# Shaping a minibinder for ribosomal protein uL23

The target is large ribosomal subunit protein uL23 from a Planctomycetota bacterium: MQSSEAYEIIQKPVLTEKSTSEQENANVYRFEVAGGANRIEIKQAVEMLFEVKVEKVNTMVRNGKMRRRGASYFRTPSKKIALVQLADGNKIDLL

The starting design is a 63-residue minibinder: DLERLRRLIRRAAYAIAEAIRIVENAYRDGGSREEIRLAIRMGTIIIRNAIRRFREELEELLA

Here is the predicted structure of the unmutated complex.
């Protein structure tokens, strides 16, 4: 993978009520990722950015939410979420 | 030698740009205080790793 492409794959961390327990108990981290990114690309990006070894990656699509702007409504864009499990002995000290 | 040095500098610059983009994304998405702090911490880790790698590879180049 070309390095410039890897830098645009991971877009931000995702915080949920489960994030702390997933990180502490299962070594799993949630990221918003580029919609076109596949699991192999996501694994490589995380390994490169954080210098860790990744055990597995799962992805899912989170639908956009209805939001109000004044008197009208719109739907936010859908997001692709990656659940990244690190190999034993690896961690990202996010929390 | 010069070409290798340019690649080292460019890699570090890309990592810093990525860290900035991550924080910007959290703000643009209307992130909570905790979500923005998480994005900043993520960006900090990325920059720290990039600088460490840059220094290590620079020392190897100059050896």
């Amino acid at each position: 993978m070309q390095s410039s492409e890897a830098y645009e794959i991971i877009q931000k961390p995702v915080l949920t009520e489960k994030s702390t327990s997933e990180q502490e108990n299962a070594n799993v981290y949630r990221f918003e990722v580029a919609g076109g990114a596949n699991r192999i690309e996501i694994k490589q990006a995380v390994e490169m950015l954080f210098e860790v070894k990744v055990e597995k990656v799962n992805t899912m699509v989170r639908n956009g939410k209805m939001r109000r702007r004044g008197a009208s409504y719109f739907r936010t864009p859908s997001k692709k979420i990656a659940l990244v499990q690190l190999a034993d002995g690896n961690k990202i000290d996010l929390l | 030698d010069l070409e290798r040095l340019r690649r080292l500098i460019r890699r570090a610059a890309y990592a810093i740009a990525e860290a900035i983009r991550i924080v910007e994304n959290a703000y643009r998405d209307g992130g909570s205080r905790e979500e923005i702090r998480l994005a900043i911490r993520m960006g900090t880790i990325i920059i720290r790793n990039a600088i460490r790698r840059f220094r290590e590879e620079l020392e190897e180049l100059l050896a």

The binder's first helix runs past target Y7, Q11 and K12. Its second covers a largely hydrophobic patch, including target P13, L15, F31, F50 and L94, bordered by the acidic D93 and E51.

All structures and binding changes here are computed predictions, not experimental observations. Each candidate makes substitutions in the incumbent, the best binder so far, and is compared with it.

## 1. Y14R

What does Y14R do in the first helix? Predicted binding is unchanged, so the starting design stays. Tyrosine rests against target S4 and Y7, while arginine keeps only Y7, suggesting that the S4 contact matters little.

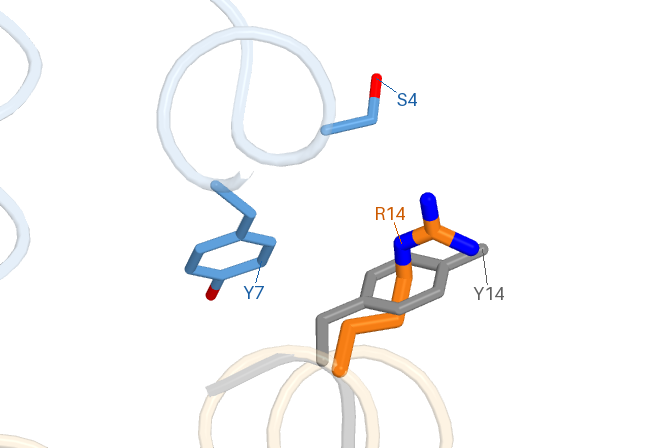
Y14R beside target S4 and Y7, with the old side chain gray, the new one orange and target residues blue. These views use one predicted model apiece and draw its polar contacts as dashes; the text counts only contacts that most of the models share.

## 2. Y14L

How does Y14L fare at the same position? It is predicted to be tolerated, without displacing the incumbent. Leucine meets target S4 and Y7 just as tyrosine does, so an aromatic ring appears unnecessary here.

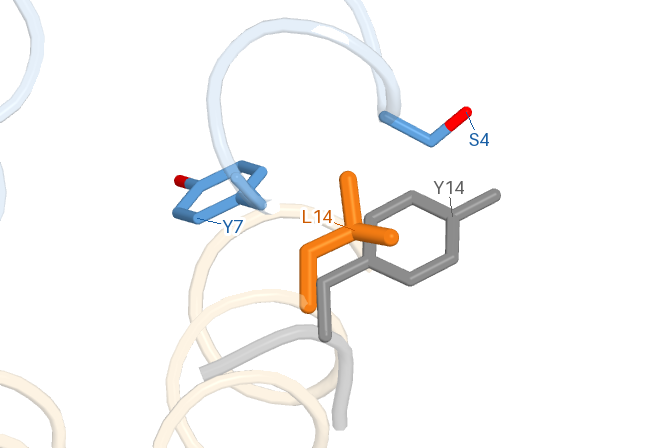
Y14L beside target S4 and Y7.

## 3. E18H/L38Y

What follows from E18H/L38Y, one substitution in each helix? Predicted binding is improved, and this candidate becomes the incumbent.

Where glutamate simply lies against target Y7, histidine also hydrogen-bonds to the backbone of Y7 and I10 and reaches target L49, which binder I46 releases. Tyrosine keeps leucine's contacts with target P13, L15, L94 and L95, adding V14 and a hydrogen bond to Q23. Both rings combine packing with polar bonding, so either could supply the gain.

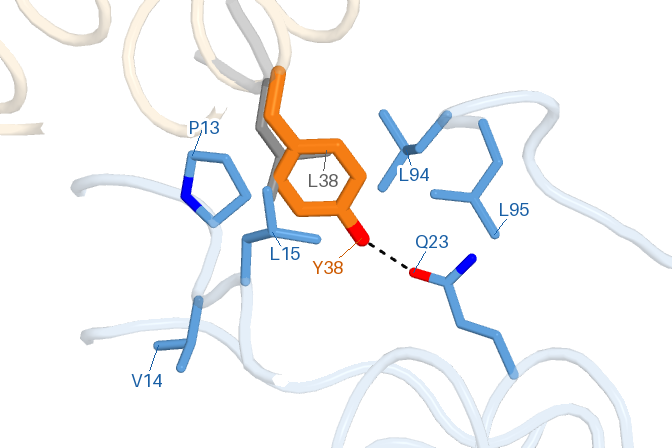
L38Y among target P13, V14, L15, Q23, L94 and L95.

## 4. E34P

Does E34P, early in the second helix, make a difference? The model finds essentially none, and the incumbent stays. Both residues merely graze target L15, and a helix's first turn often accommodates proline.

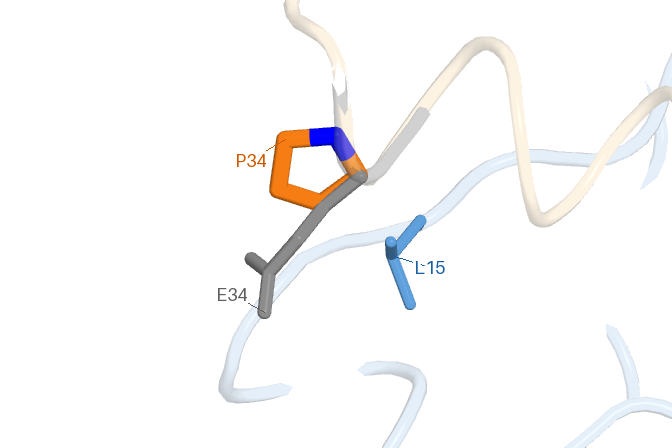
E34P near target L15.

## 5. I22A/E34K

What happens when I22A/E34K shortens a first-helix side chain and reverses a second-helix charge? Predicted binding is weaker, and the pair is dropped. Isoleucine leans on target K12, whereas alanine only brushes Q11 and K12. Binder position 34 remains peripheral, while H18 cedes target L49 to I46. Lost packing against K12 is a plausible cause, though neither substitution is isolated.

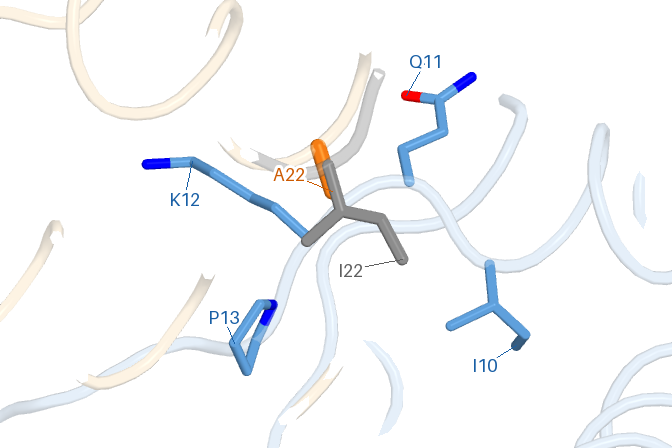
I22A beside target I10, Q11, K12 and P13.

## 6. Y14M/I22V

How does the first helix take Y14M/I22V? This candidate is more likely to bind, by the model, and both substitutions carry forward.

Methionine touches target S4 and Y7, where the incumbent's tyrosine reaches only Y7, and valine preserves the contact with target K12. Binder D29 gains a salt bridge to target K79, M42 trades target L94 for K12, and I46 slips away from target F50. The benefit may lie in this overall resettling.

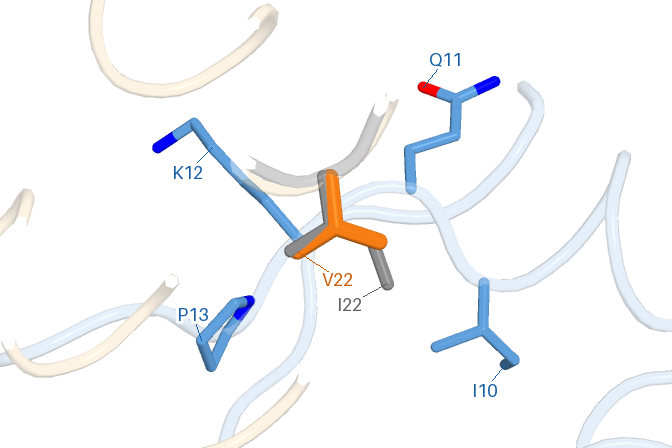
I22V beside target I10, Q11, K12 and P13.

## 7. Y38T/R53H

What comes of Y38T/R53H in the second helix? The result is a predicted loss, so the incumbent stands. Threonine retains only target P13 from tyrosine's broad footprint and loses the Q23 hydrogen bond. Histidine replaces arginine's salt bridge to target E51 with a hydrogen bond and packing. Threonine seems too short for its patch, although the lost charge could contribute.

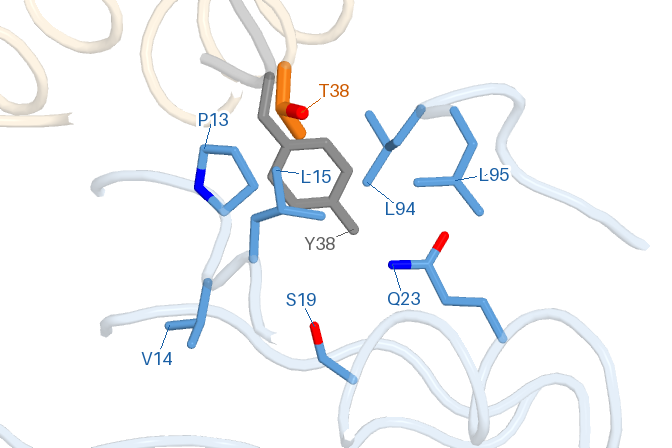
Y38T among target P13, V14, L15, Q23, L94 and L95.

## 8. D29L/M42S

Where does D29L/M42S lead, with a change in each helix? Predicted binding is greatly reduced, and neither is kept.

Aspartate forms salt bridges with target K12 and K79, while leucine finds no lasting partner. Methionine spans target I10, K12, P13, F31 and F50, but small, polar serine reaches only P13. Binder V22 and N25 also lose their packing against target K12. Charge pairing and hydrophobic burial disappear together, and either could explain the drop.

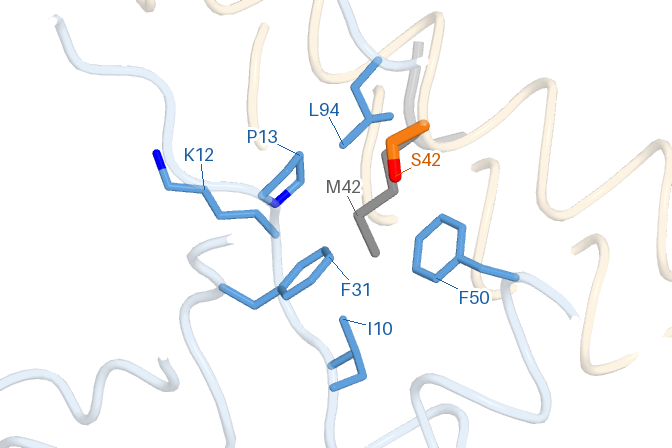
M42S among target I10, K12, P13, F31, F50 and L94.

## 9. R53Q

What if R53Q removes a charge late in the second helix? Predicted binding holds level, and arginine stays. A hydrogen bond to target E51 replaces the salt bridge and apparently suffices. This points toward Y38T as the likelier culprit in candidate 7.

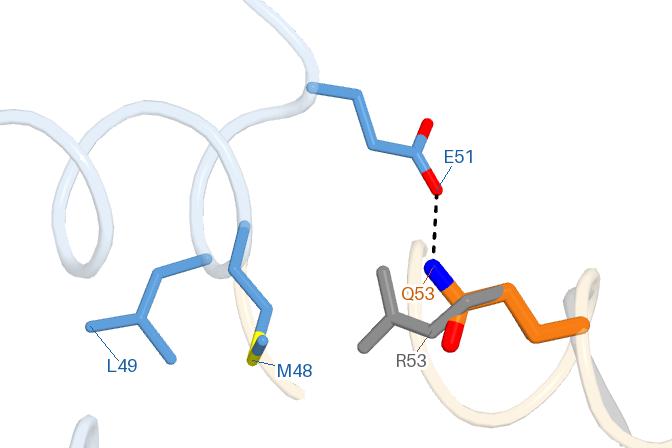
R53Q near target M48, L49 and E51.

## 10. E35W/N49L

How does E35W/N49L, making the second helix more hydrophobic, turn out? It is predicted to be severely damaging and is discarded.

Tryptophan keeps glutamate's contact with target L15, adding V14 and a hydrogen bond to the P13 backbone. Leucine lies against target F50 and E51 but cannot make asparagine's hydrogen bond to the backbone of target L49. Binder M42 also loses target I10 and K12. These losses may outweigh the new contacts.

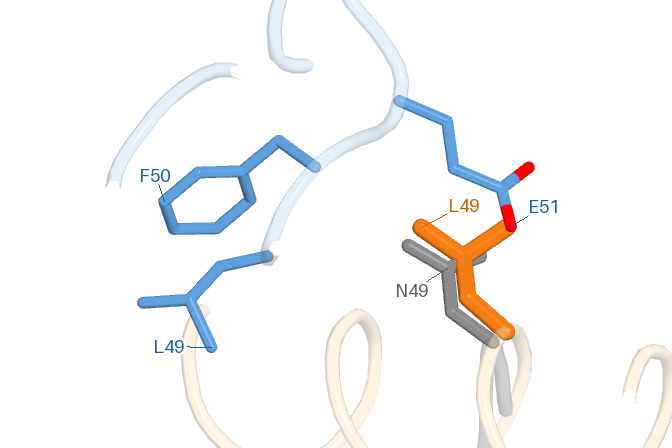
Binder N49L beside target L49, F50 and E51.

## 11. R11T

Does R11T in the first helix matter? Predicted binding is reduced, so arginine remains. Either residue only skims target S3 and Y7, and the contacts do not explain the result.

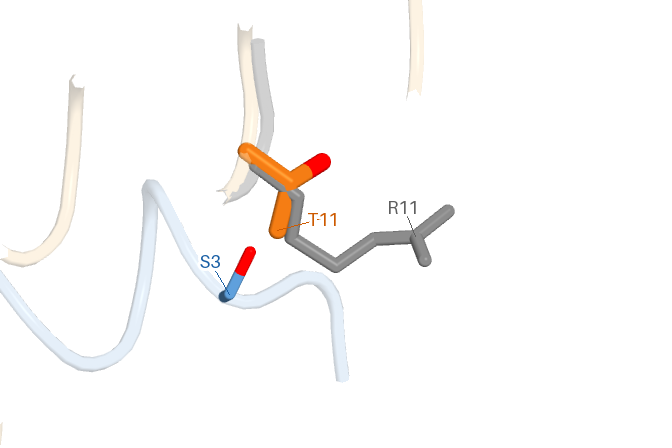
R11T near target S3.

## 12. I45K

What does I45K bring to the middle of the second helix? The candidate is less likely to bind, by the model, and is set aside. Isoleucine touches target F50 and D93, while lysine shifts to I92 and D93 without forming a salt bridge. Giving up hydrophobic contact with F50 for an unpaired charge is probably a poor exchange.

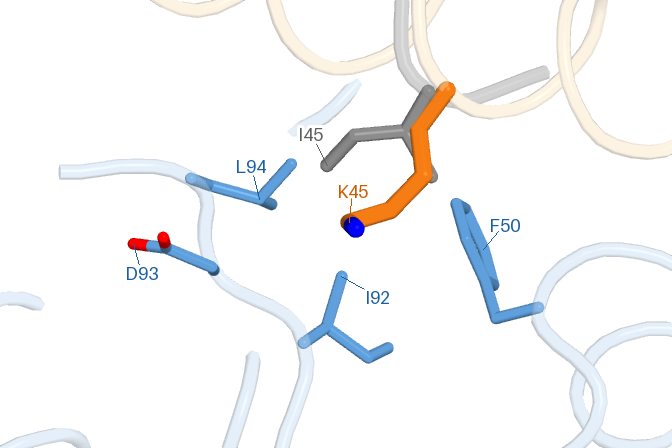
I45K among target F50, I92, D93 and L94.

## 13. I46W/R53V

How does the second helix respond to I46W/R53V? There is a large predicted loss, leaving the incumbent in place. Beforehand, I46 grazes target F50 and R53 pairs with target E51. The candidate cannot be placed reliably, so its contacts are unknown. Crowding by tryptophan and valine's inability to hydrogen-bond with E51 are only possibilities.

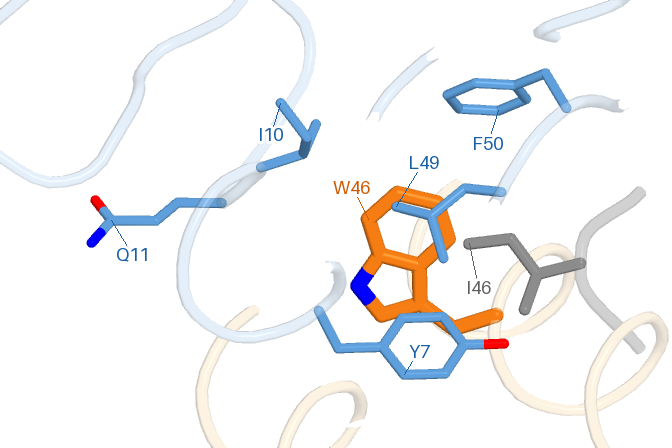
I46W with target Y7, I10, Q11, L49 and F50.

## 14. Y38L/I45Y

What if Y38L/I45Y moves the tyrosine along the second helix? Predicted binding is much weaker, and the incumbent holds. Leucine gives up target V14 and the hydrogen bond to Q23. At binder position 45, tyrosine keeps target F50 but exchanges D93 for I92. The ring may be missed at one site, awkward at the other, or both.

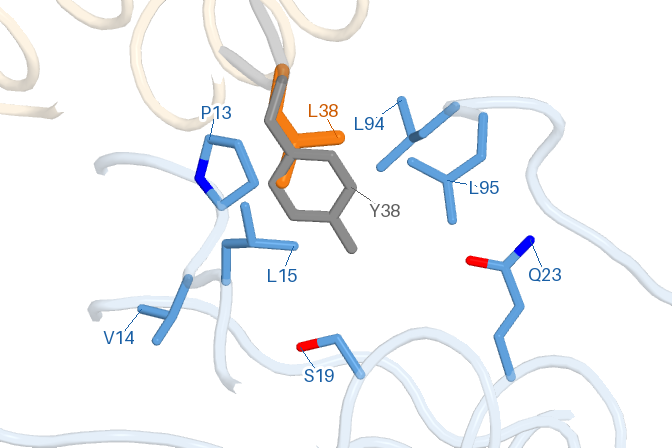
Y38L among target P13, V14, L15, Q23, L94 and L95.

## 15. H18F/I46L

What is the effect of H18F/I46L across the two helices? Predicted binding is about the same, so the pair is not adopted. Phenylalanine contacts target Y7, I10 and L49 but forfeits histidine's backbone hydrogen bonds. Leucine settles against target L49 and F50, where isoleucine scarcely reaches F50. The substitutions could be individually neutral or could cancel.

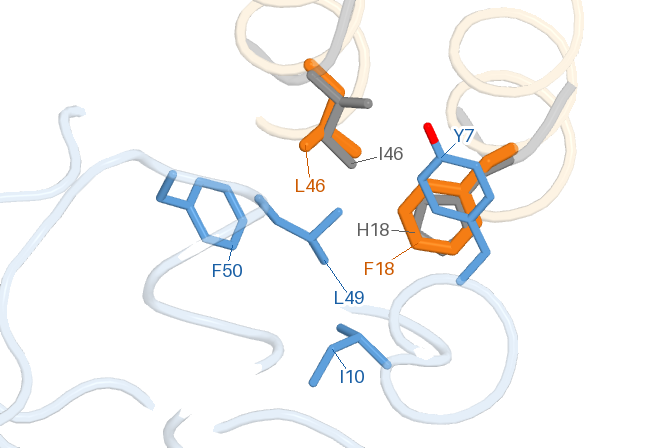
H18F/I46L beside target Y7, I10, L49 and F50.

## 16. I46L

And what does I46L do alone? It is predicted to be advantageous and joins the incumbent. Leucine again engages target L49 and F50, although binder M42 loses target I10. Branching farther from the backbone seems to suit this hydrophobic surface. The comparison implies that H18F offsets the gain in candidate 15, plausibly through its missing hydrogen bonds.

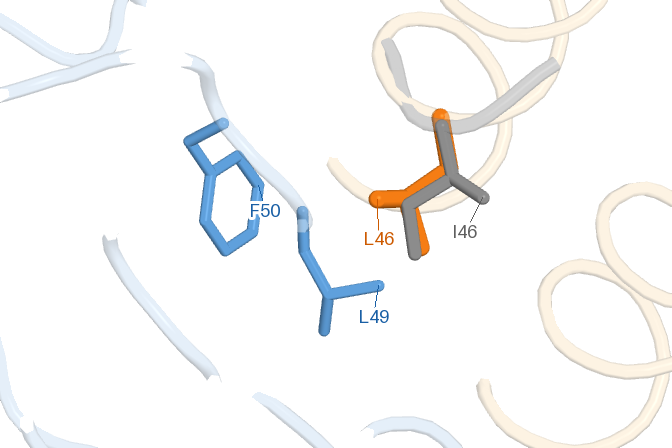
I46L beside target L49 and F50.

## 17. A26T

How does A26T play out in the first helix? Predicted binding is weaker, so alanine stays. Neither residue makes much contact with target K12, but neighboring binder N25 loses both K12 and its hydrogen bond to the target's Q11 backbone. The larger, branched threonine may act indirectly by disturbing that neighbor.

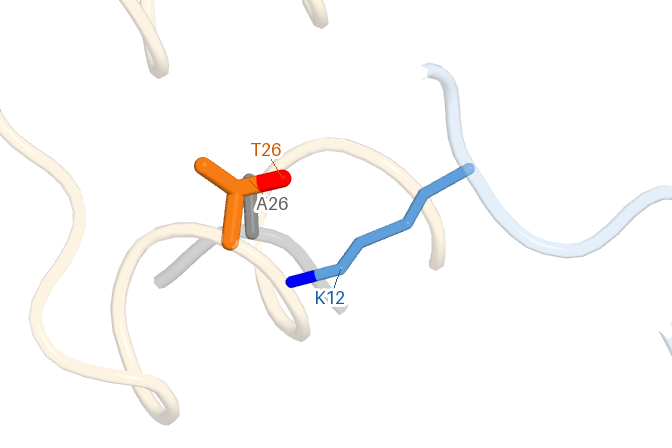
A26T near target K12.

## 18. A15V/R41H

What results from A15V/R41H, one substitution per helix? The candidate is far less likely to bind, by the model, and is not kept.

Valine retains target Y7, and histidine retains target L94 while adding hydrogen bonds to the D93 and L94 backbone. Binder H18 and R21 pick up target E8, but H18 loses target L49 and I45 loses target D93. The binder may sit differently, though these contacts do not readily explain so large a loss.

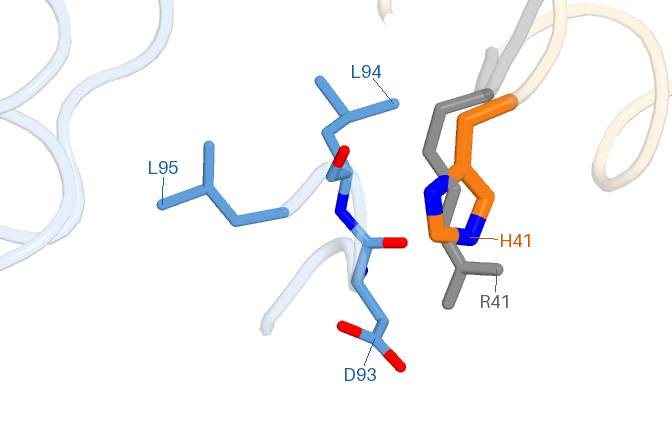
R41H beside target D93, L94 and L95.

## The final design and what the target wants

Candidate 16 is the best overall, carrying Y14M/E18H/I22V/L38Y/I46L, with far stronger predicted binding than the start and a confidently modelled interface.

Its sequence is: DLERLRRLIRRAAMAIAHAIRVVENAYRDGGSREEIRYAIRMGTILIRNAIRRFREELEELLA

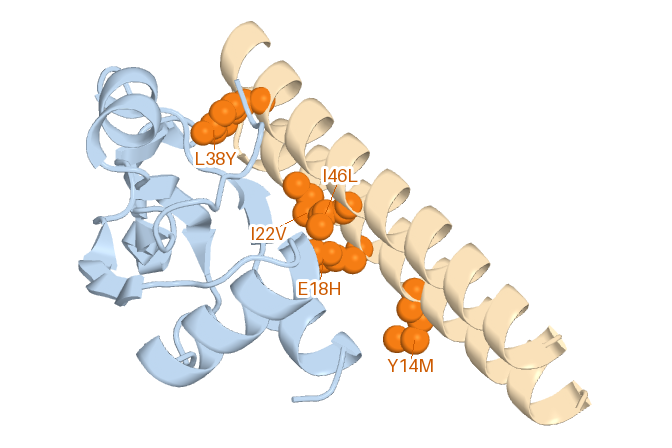
The final complex, with the target pale blue, the binder pale orange and side chains that differ from the start as orange spheres.

The predictions favor a hydrophobic center on the binder's second helix: M42 over target P13, F31 and F50, I45 against target F50, and L46 against target L49 and F50. Around it, they favor side chains that hydrogen-bond: H18, N25 and N49 to the target backbone, and Y38 to target Q23 while covering the nearby nonpolar patch. Binder V22 and the acidic D29 complement the stem and charged tip of target K12. Among the gains, only I46L is isolated, and many of these preferences rest on paired substitutions.

Binder positions 14 and 34 allow some variety, and 53 accepts glutamine. The predictions favor keeping R11 and a small A26 despite their slight contact, and avoiding lysine at 45. They also disfavor the pairs that put small residues at 22, 38 or 42, put bulky aromatics at 35, 45 or 46, or combine A15V with R41H. Added contacts alone do not ensure a predicted gain, especially when established ones are displaced.